Engineer: A lone tryptophan sits among the leucines of the mostly helical site on our target, a DUF86 domain-containing protein from Rothia.

The target sequence is: MKTPLPYLENALDSGHRLLGFLPPSYDEFMDSDLIQSAVCMRLHELGENLATIRRKFPEFYEMHHAPEWQYLIAMRHIISHGYR

The starting minibinder, 68 residues long, is: LFVDALTTPEEKALSPSEQLKVASHKLKGFLLALYDAYKPAKKEAGLAGEYTEVDRQQEALRAERDAD

Folding the sequences together gives this model.
Amino acid sequence: MKTPLPYLENALDSGHRLLGFLPPSYDEFMDSDLIQSAVCMRLHELGENLATIRRKFPEFYEMHHAPEWQYLIAMRHIISHGYR
Amino acid sequence: LFVDALTTPEEKALSPSEQLKVASHKLKGFLLALYDAYKPAKKEAGLAGEYTEVDRQQEALRAERDAD
């Protein structure tokens, strides 16, 4: 069975985890390497699942994608090069 | 990095705290759109039992975003 469901579920899970890691204040965000690393990892996971959907299910992707999907896929590259 | 990726040049003139709120708001909107793609795929797969819970999750997120 080949469907986009597992990748969509993974993307939703990563997105919810990302929201849960965002602190109430910018000062907390900037002062925590742990929070920043968790956020970057979830963003990377989110983009990876969307890229897989774009590759494996192009008709589904074209029908449902939003500009944010393309941006999040591209952001994996930025995270890989700019954040350690 | 996260904030920079989700903010426009105009939004970058905002305070750092406001930029974080804007980025969070946009992420919530992205997840809502992701639910809109997920629900038809789940219905197509015949998983109607979990469909109601997905609707509930989407509506809870929408309420959070609207409160921003």

Analyst: All the structures and outcomes here are computed, and none is measured. Each step mutates the current lead, meaning the best design so far, and is compared with it.

Engineer: How do the binder mutations L1I, A5K and Y38Q together affect the favourability of binding?

Analyst: It is predicted to be about unchanged. In binder helix 3, Y38 lies against target L5, L8, E9 and L12 and hydrogen-bonds to E9, whereas glutamine only grazes them. Binder K42 also loses its salt bridge to E9. Residue 1 moves from target C40 and Y83 to I78, and K5 adds I78 while keeping target M75. Gains may offset losses, but the effects can't be separated. The start stays the current lead.

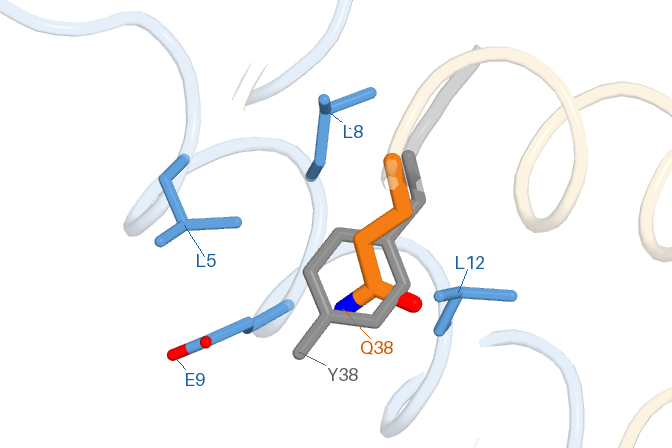
Y38Q beside target L5, L8, E9 and L12, with the old side chain gray, the new one orange and target residues blue. Throughout, dashed lines are the polar contacts of just the one model drawn; the discussion ignores those that don't recur across predictions.

Engineer: Does F30E leave binding better or worse?

Analyst: Neither; modelled binding looks about equal. F30, in helix 3, touches target L46, L50, E68, W69 and L72. Glutamate keeps only E68 and L72 and puts its negative charge near that of E68. The contacts don't explain why this is tolerated.

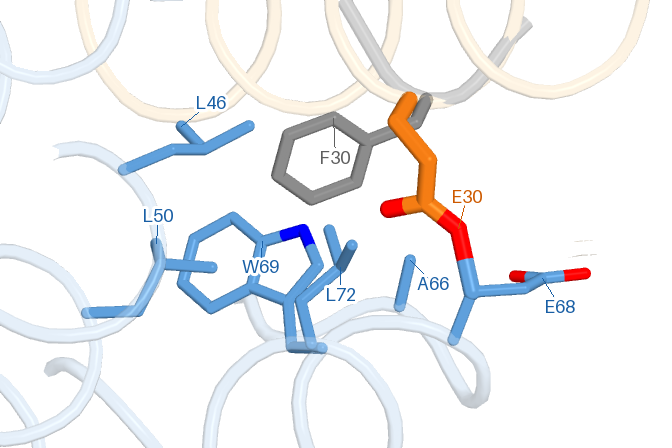
F30E with target L46, L50, A66, E68, W69 and L72.

Engineer: What is the expected affinity change for F30I?

Analyst: None to speak of. Isoleucine is hydrophobic but shorter than phenylalanine, and it too reaches only target E68 and L72, while binder A37 loses target W69. Both substitutions suggest that the ring's extra reach is dispensable here, though neither is kept.

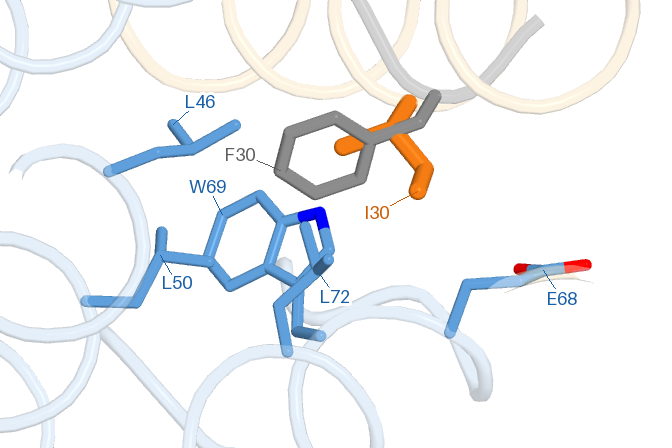
F30I with target L46, L50, E68, W69 and L72.

Engineer: How does L1K affect the favourability of binding?

Analyst: It is essentially unaffected in the prediction. At the binder's N-terminal loop, lysine keeps target Y83, gives up C40 and hydrogen-bonds to the backbone of G82. The salt bridge from binder K42 to target E9 disappears, perhaps cancelling any benefit.

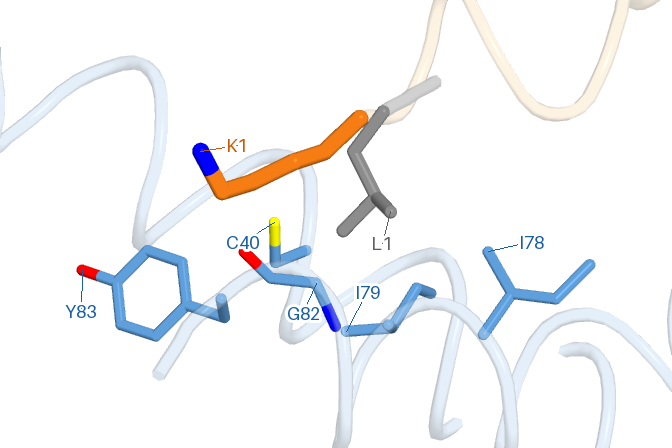
L1K with target C40, I78, I79, G82 and Y83.

Engineer: Tell me whether A41I binds better or worse than the current lead.

Analyst: Neither, by the prediction. This helix 3 alanine already meets target L5 and F60. Isoleucine adds target P4, while binder A37 loses target W69. There seems to be room for bulk, but no reward for it.

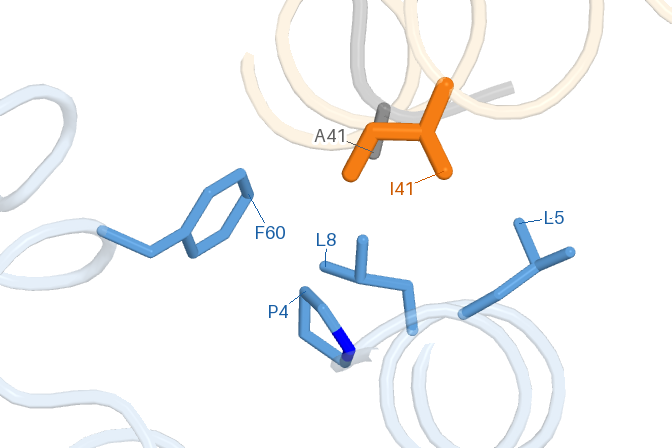
A41I with target P4, L5, L8 and F60.

Engineer: What affinity change is expected from A45I?

Analyst: Hardly any. One turn further along helix 3, isoleucine rests against target L5, which alanine only brushes, and binder L1 picks up target I78. These additions may be too peripheral to matter.

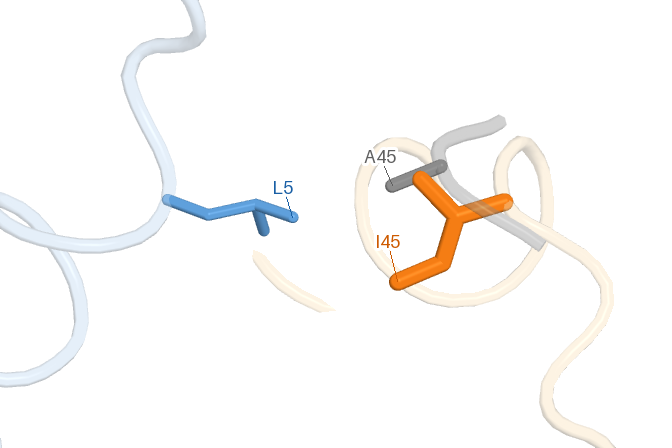
A45I beside target L5.

Engineer: What does D36E do to the favourability of binding?

Analyst: It is computed to stay level. D36, in helix 3, scarcely reaches target H64, and glutamate finds no lasting partner. Elsewhere, target H16 trades its hydrogen bond and packing with binder Y35 for contact with binder L31 and Q57. Binder V54 gains target L12, and binder A37 loses target W69.

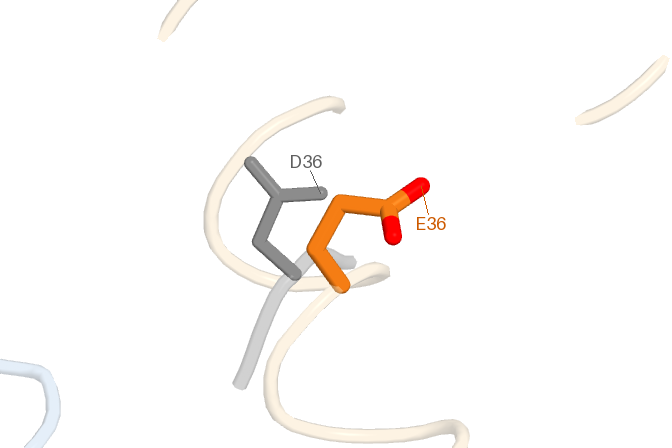
D36E, with no target residue near enough to be drawn.

Engineer: Is binding better or worse with A37H?

Analyst: It is predicted to be about equal. In helix 3, alanine nestles against target F60, H64 and W69. Histidine loses W69 but hydrogen-bonds to both the backbone and side chain of H64. Contacts around target H16 and L12 rearrange as in the previous step, and binder Y38 loses its hydrogen bond to target E9, so the new bonds may merely replace old ones.

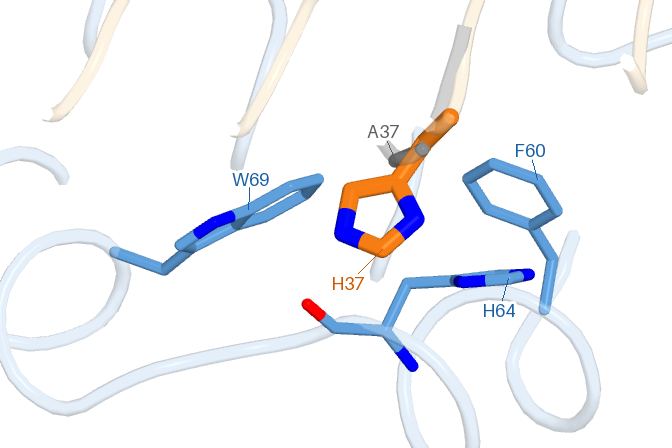
A37H with target F60, H64 and W69.

Engineer: And the expected affinity change for P16L?

Analyst: Nothing appreciable. Early in helix 3, proline and leucine both lie against target Y26, which apparently accepts either nonpolar partner. The starting design is still the current lead.

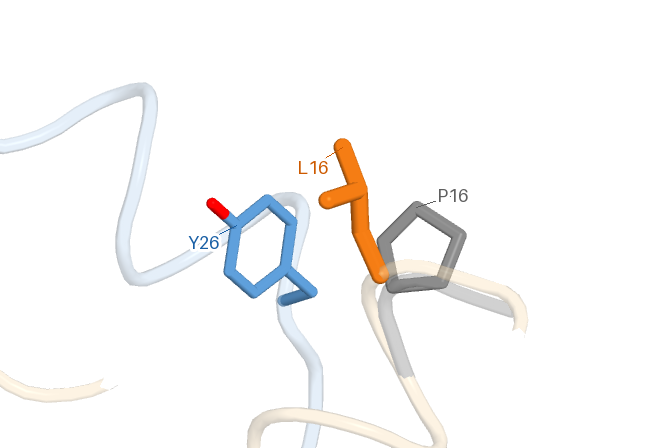
P16L beside target Y26.

Engineer: How is the thermodynamic favourability of binding affected by L1N?

Analyst: It goes up sharply in the prediction, and this variant becomes the current lead. Leucine touches target C40 and Y83, whereas asparagine sits against target F29. Binder V3, L6 and A33 gain target Y26, Y71 and E68, respectively, while binder A5, L34 and A37 lose target M75, A11 and H64. Isoleucine and lysine at position 1 both stay near the target's C-terminal end, so the benefit may come from the binder's N-terminus settling differently.

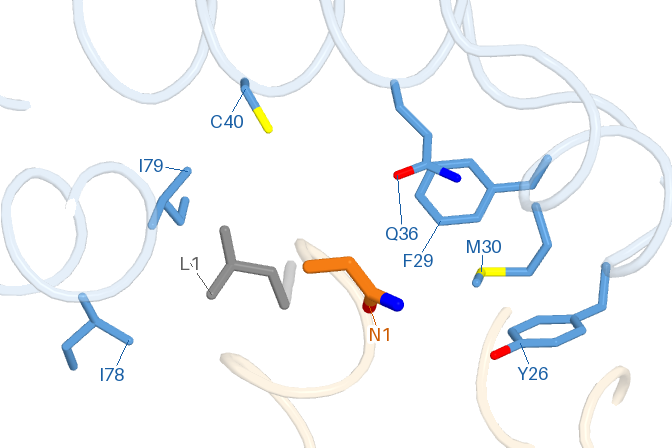
L1N with target Y26, F29, M30, Q36, C40, I78 and I79.

Engineer: Do D4Y, S24L and K42N together leave binding better or worse?

Analyst: Worse, as modelled, so they are dropped. In helix 1, Y4 reaches target Y83 where aspartate has no steady partner. In helix 3, L24 firms up a faint contact with target L22, while N42 nearly lets go of target L5. Binder A5 regains target M75, but binder F2 loses target L18 and L22, and binder V3 loses target Y26. The added bulk may unseat helix 1, although no single mutation can be blamed.

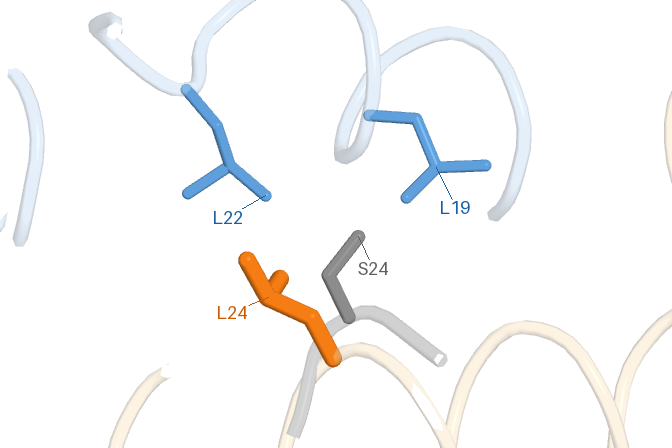
S24L with target L19 and L22.

Engineer: What is the expected affinity change for V3N, K28Q and L34V together?

Analyst: Little or none, and the current lead stands. Each position keeps its target partners: Y26 for residue 3, L19 for residue 28, and L12, L50 and W69 for residue 34. Binder P16 swaps packing against target Y26 for a backbone hydrogen bond to it and contact with target D27. Binder L20 gains target P23, while binder F2 and L6 lose target L18 and Y71. The exchanges appear to balance.

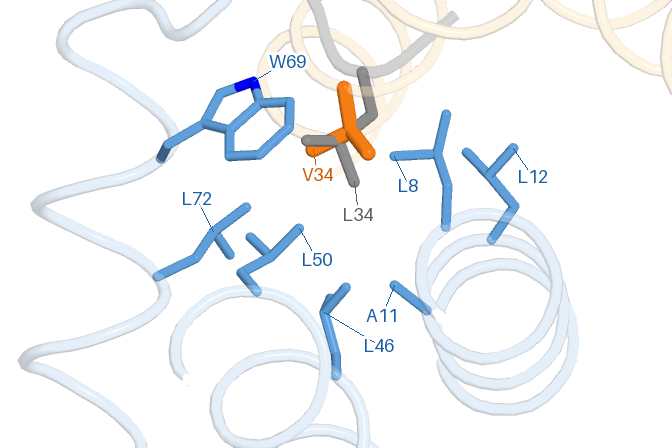
L34V with target L8, A11, L12, L46, L50, W69 and L72.

Engineer: How does L34I alone affect the favourability of binding?

Analyst: It is predicted to hold steady, so leucine stays. Isoleucine touches the same target L12, L50 and W69, a hydrophobic patch that seems to accept several branched side chains. Binder A5 and A37 gain target M75 and L8, while binder Y35, P40 and A45 lose packing with target H16, F60 and L5.

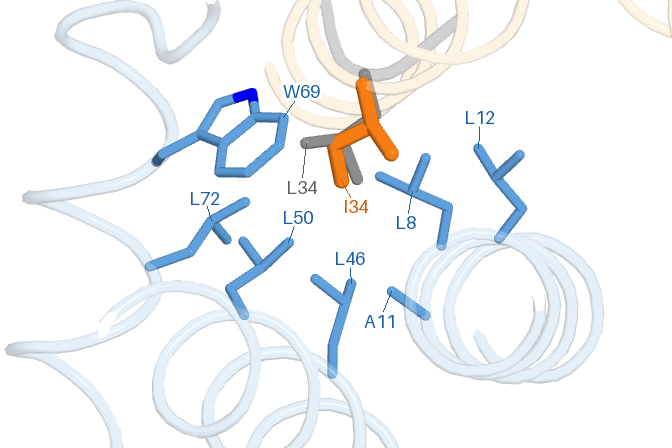
L34I with target L8, A11, L12, L46, L50, W69 and L72.

Engineer: Tell me whether S17D leaves binding better or worse.

Analyst: Far better, by the prediction, and it joins L1N in the current lead. Near the start of helix 3, serine only skims target Y26, whereas aspartate hydrogen-bonds to its backbone. Binder L20 also gains target S25. Y26 lies where a target loop turns into a helix, and backbone NH groups at such places often lack partners, which would plausibly suit a carboxylate.

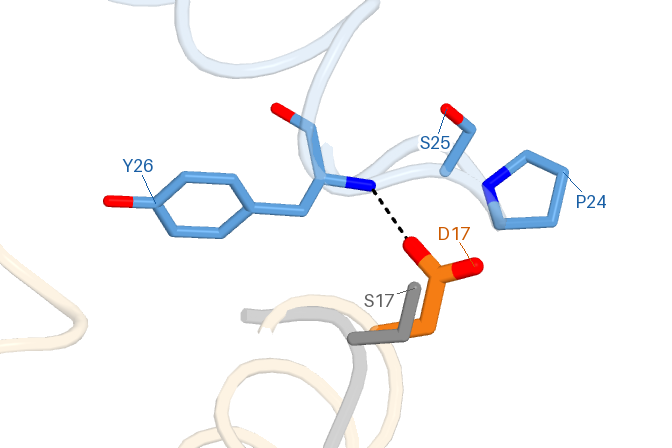
S17D with target P24, S25 and Y26.

Engineer: What affinity change is expected with P16Y, L20M and E44L?

Analyst: A decrease, so none is carried forward. All are in helix 3. Y16 keeps target Y26, M20 leaves target S25 and Y26 for L22, P23 and F29, and L44 adds target T3 and P4 to F60. Target F29 gains binder N1 but loses binder F2 and V3, and binder Y38 loses its hydrogen bond to target E9. Methionine may compete with helix 1 for F29, but this step doesn't isolate it.

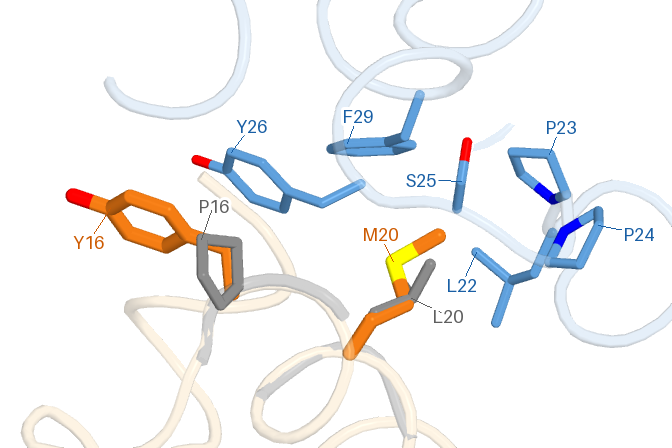
L20M and P16Y with target L22, P23, P24, S25, Y26 and F29.

Engineer: How do L6F, L34I and Y51I affect the favourability of binding?

Analyst: It is predicted to go up, and all three enter the current lead. In helix 1, L6 touches target Y71 and M75; phenylalanine keeps Y71 and exchanges M75 for L43 and L72. Residue 34 keeps target L12, L50 and W69 but loses L72. Residue 51, in helix 4, has no steady target contact either way. Binder N1, Y38 and K42 gain target F29, L12 and L5, while binder F2 loses F29 and binder P40 and E44 lose target F60. A ring filling hydrophobic space is a plausible cause, since L34I alone is neutral in an earlier lead, but the credit belongs to the combination.

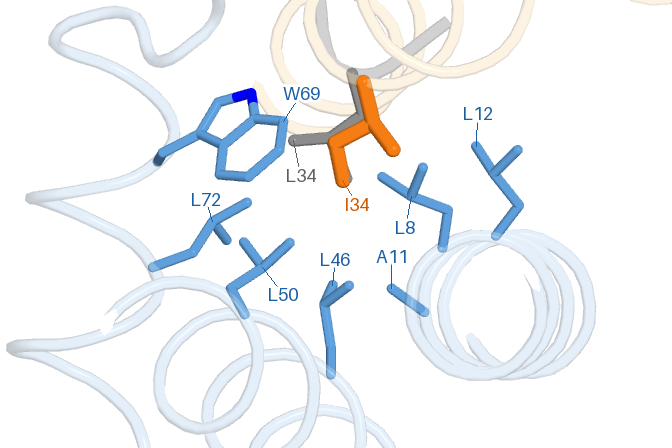
L34I among target L8, A11, L12, L46, L50, W69 and L72.

Engineer: Which design ranks best overall?

Analyst: The one carrying L1N, L6F, S17D, L34I and Y51I. It is predicted to bind far better than the start, and its interface is modelled with confidence.

Its sequence is: NFVDAFTTPEEKALSPDEQLKVASHKLKGFLLAIYDAYKPAKKEAGLAGEITEVDRQQEALRAERDAD

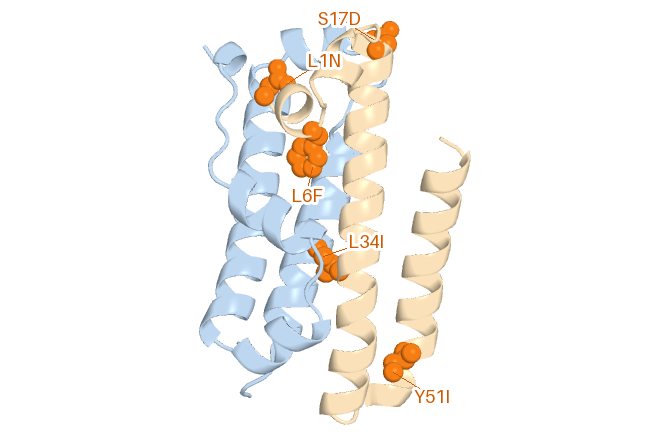
The whole final complex, with the target pale blue, the binder pale orange and side chains that differ from the start as orange spheres.

Engineer: So what does this target want from a binder?

Analyst: The predictions favor a long, largely hydrophobic helix face with polar contacts along its edge. On binder helix 3, L27 and L31 cover target L18, L19, L12 and G15, and a branched aliphatic residue at 34 meets target L50 and W69. Alanines suffice at 37 and 41, against target F60. Binder Y35 hydrogen-bonds to target H16, and binder Y38 and K42 pair with target E9. From helix 1, F2 lies against target L18, L22 and V39, and F6 against target L43, Y71 and L72.

The clearest predicted gains come from short polar side chains: asparagine at binder position 1, beside target F29, and aspartate at 17, bonded to the backbone of target Y26. Position 30 is tolerant, and extra bulk at 41 or 45 brings nothing evident. The predictions argue against combinations that add large side chains while pulling binder F2 and V3 off the target, a feature shared by both variants that rank worse.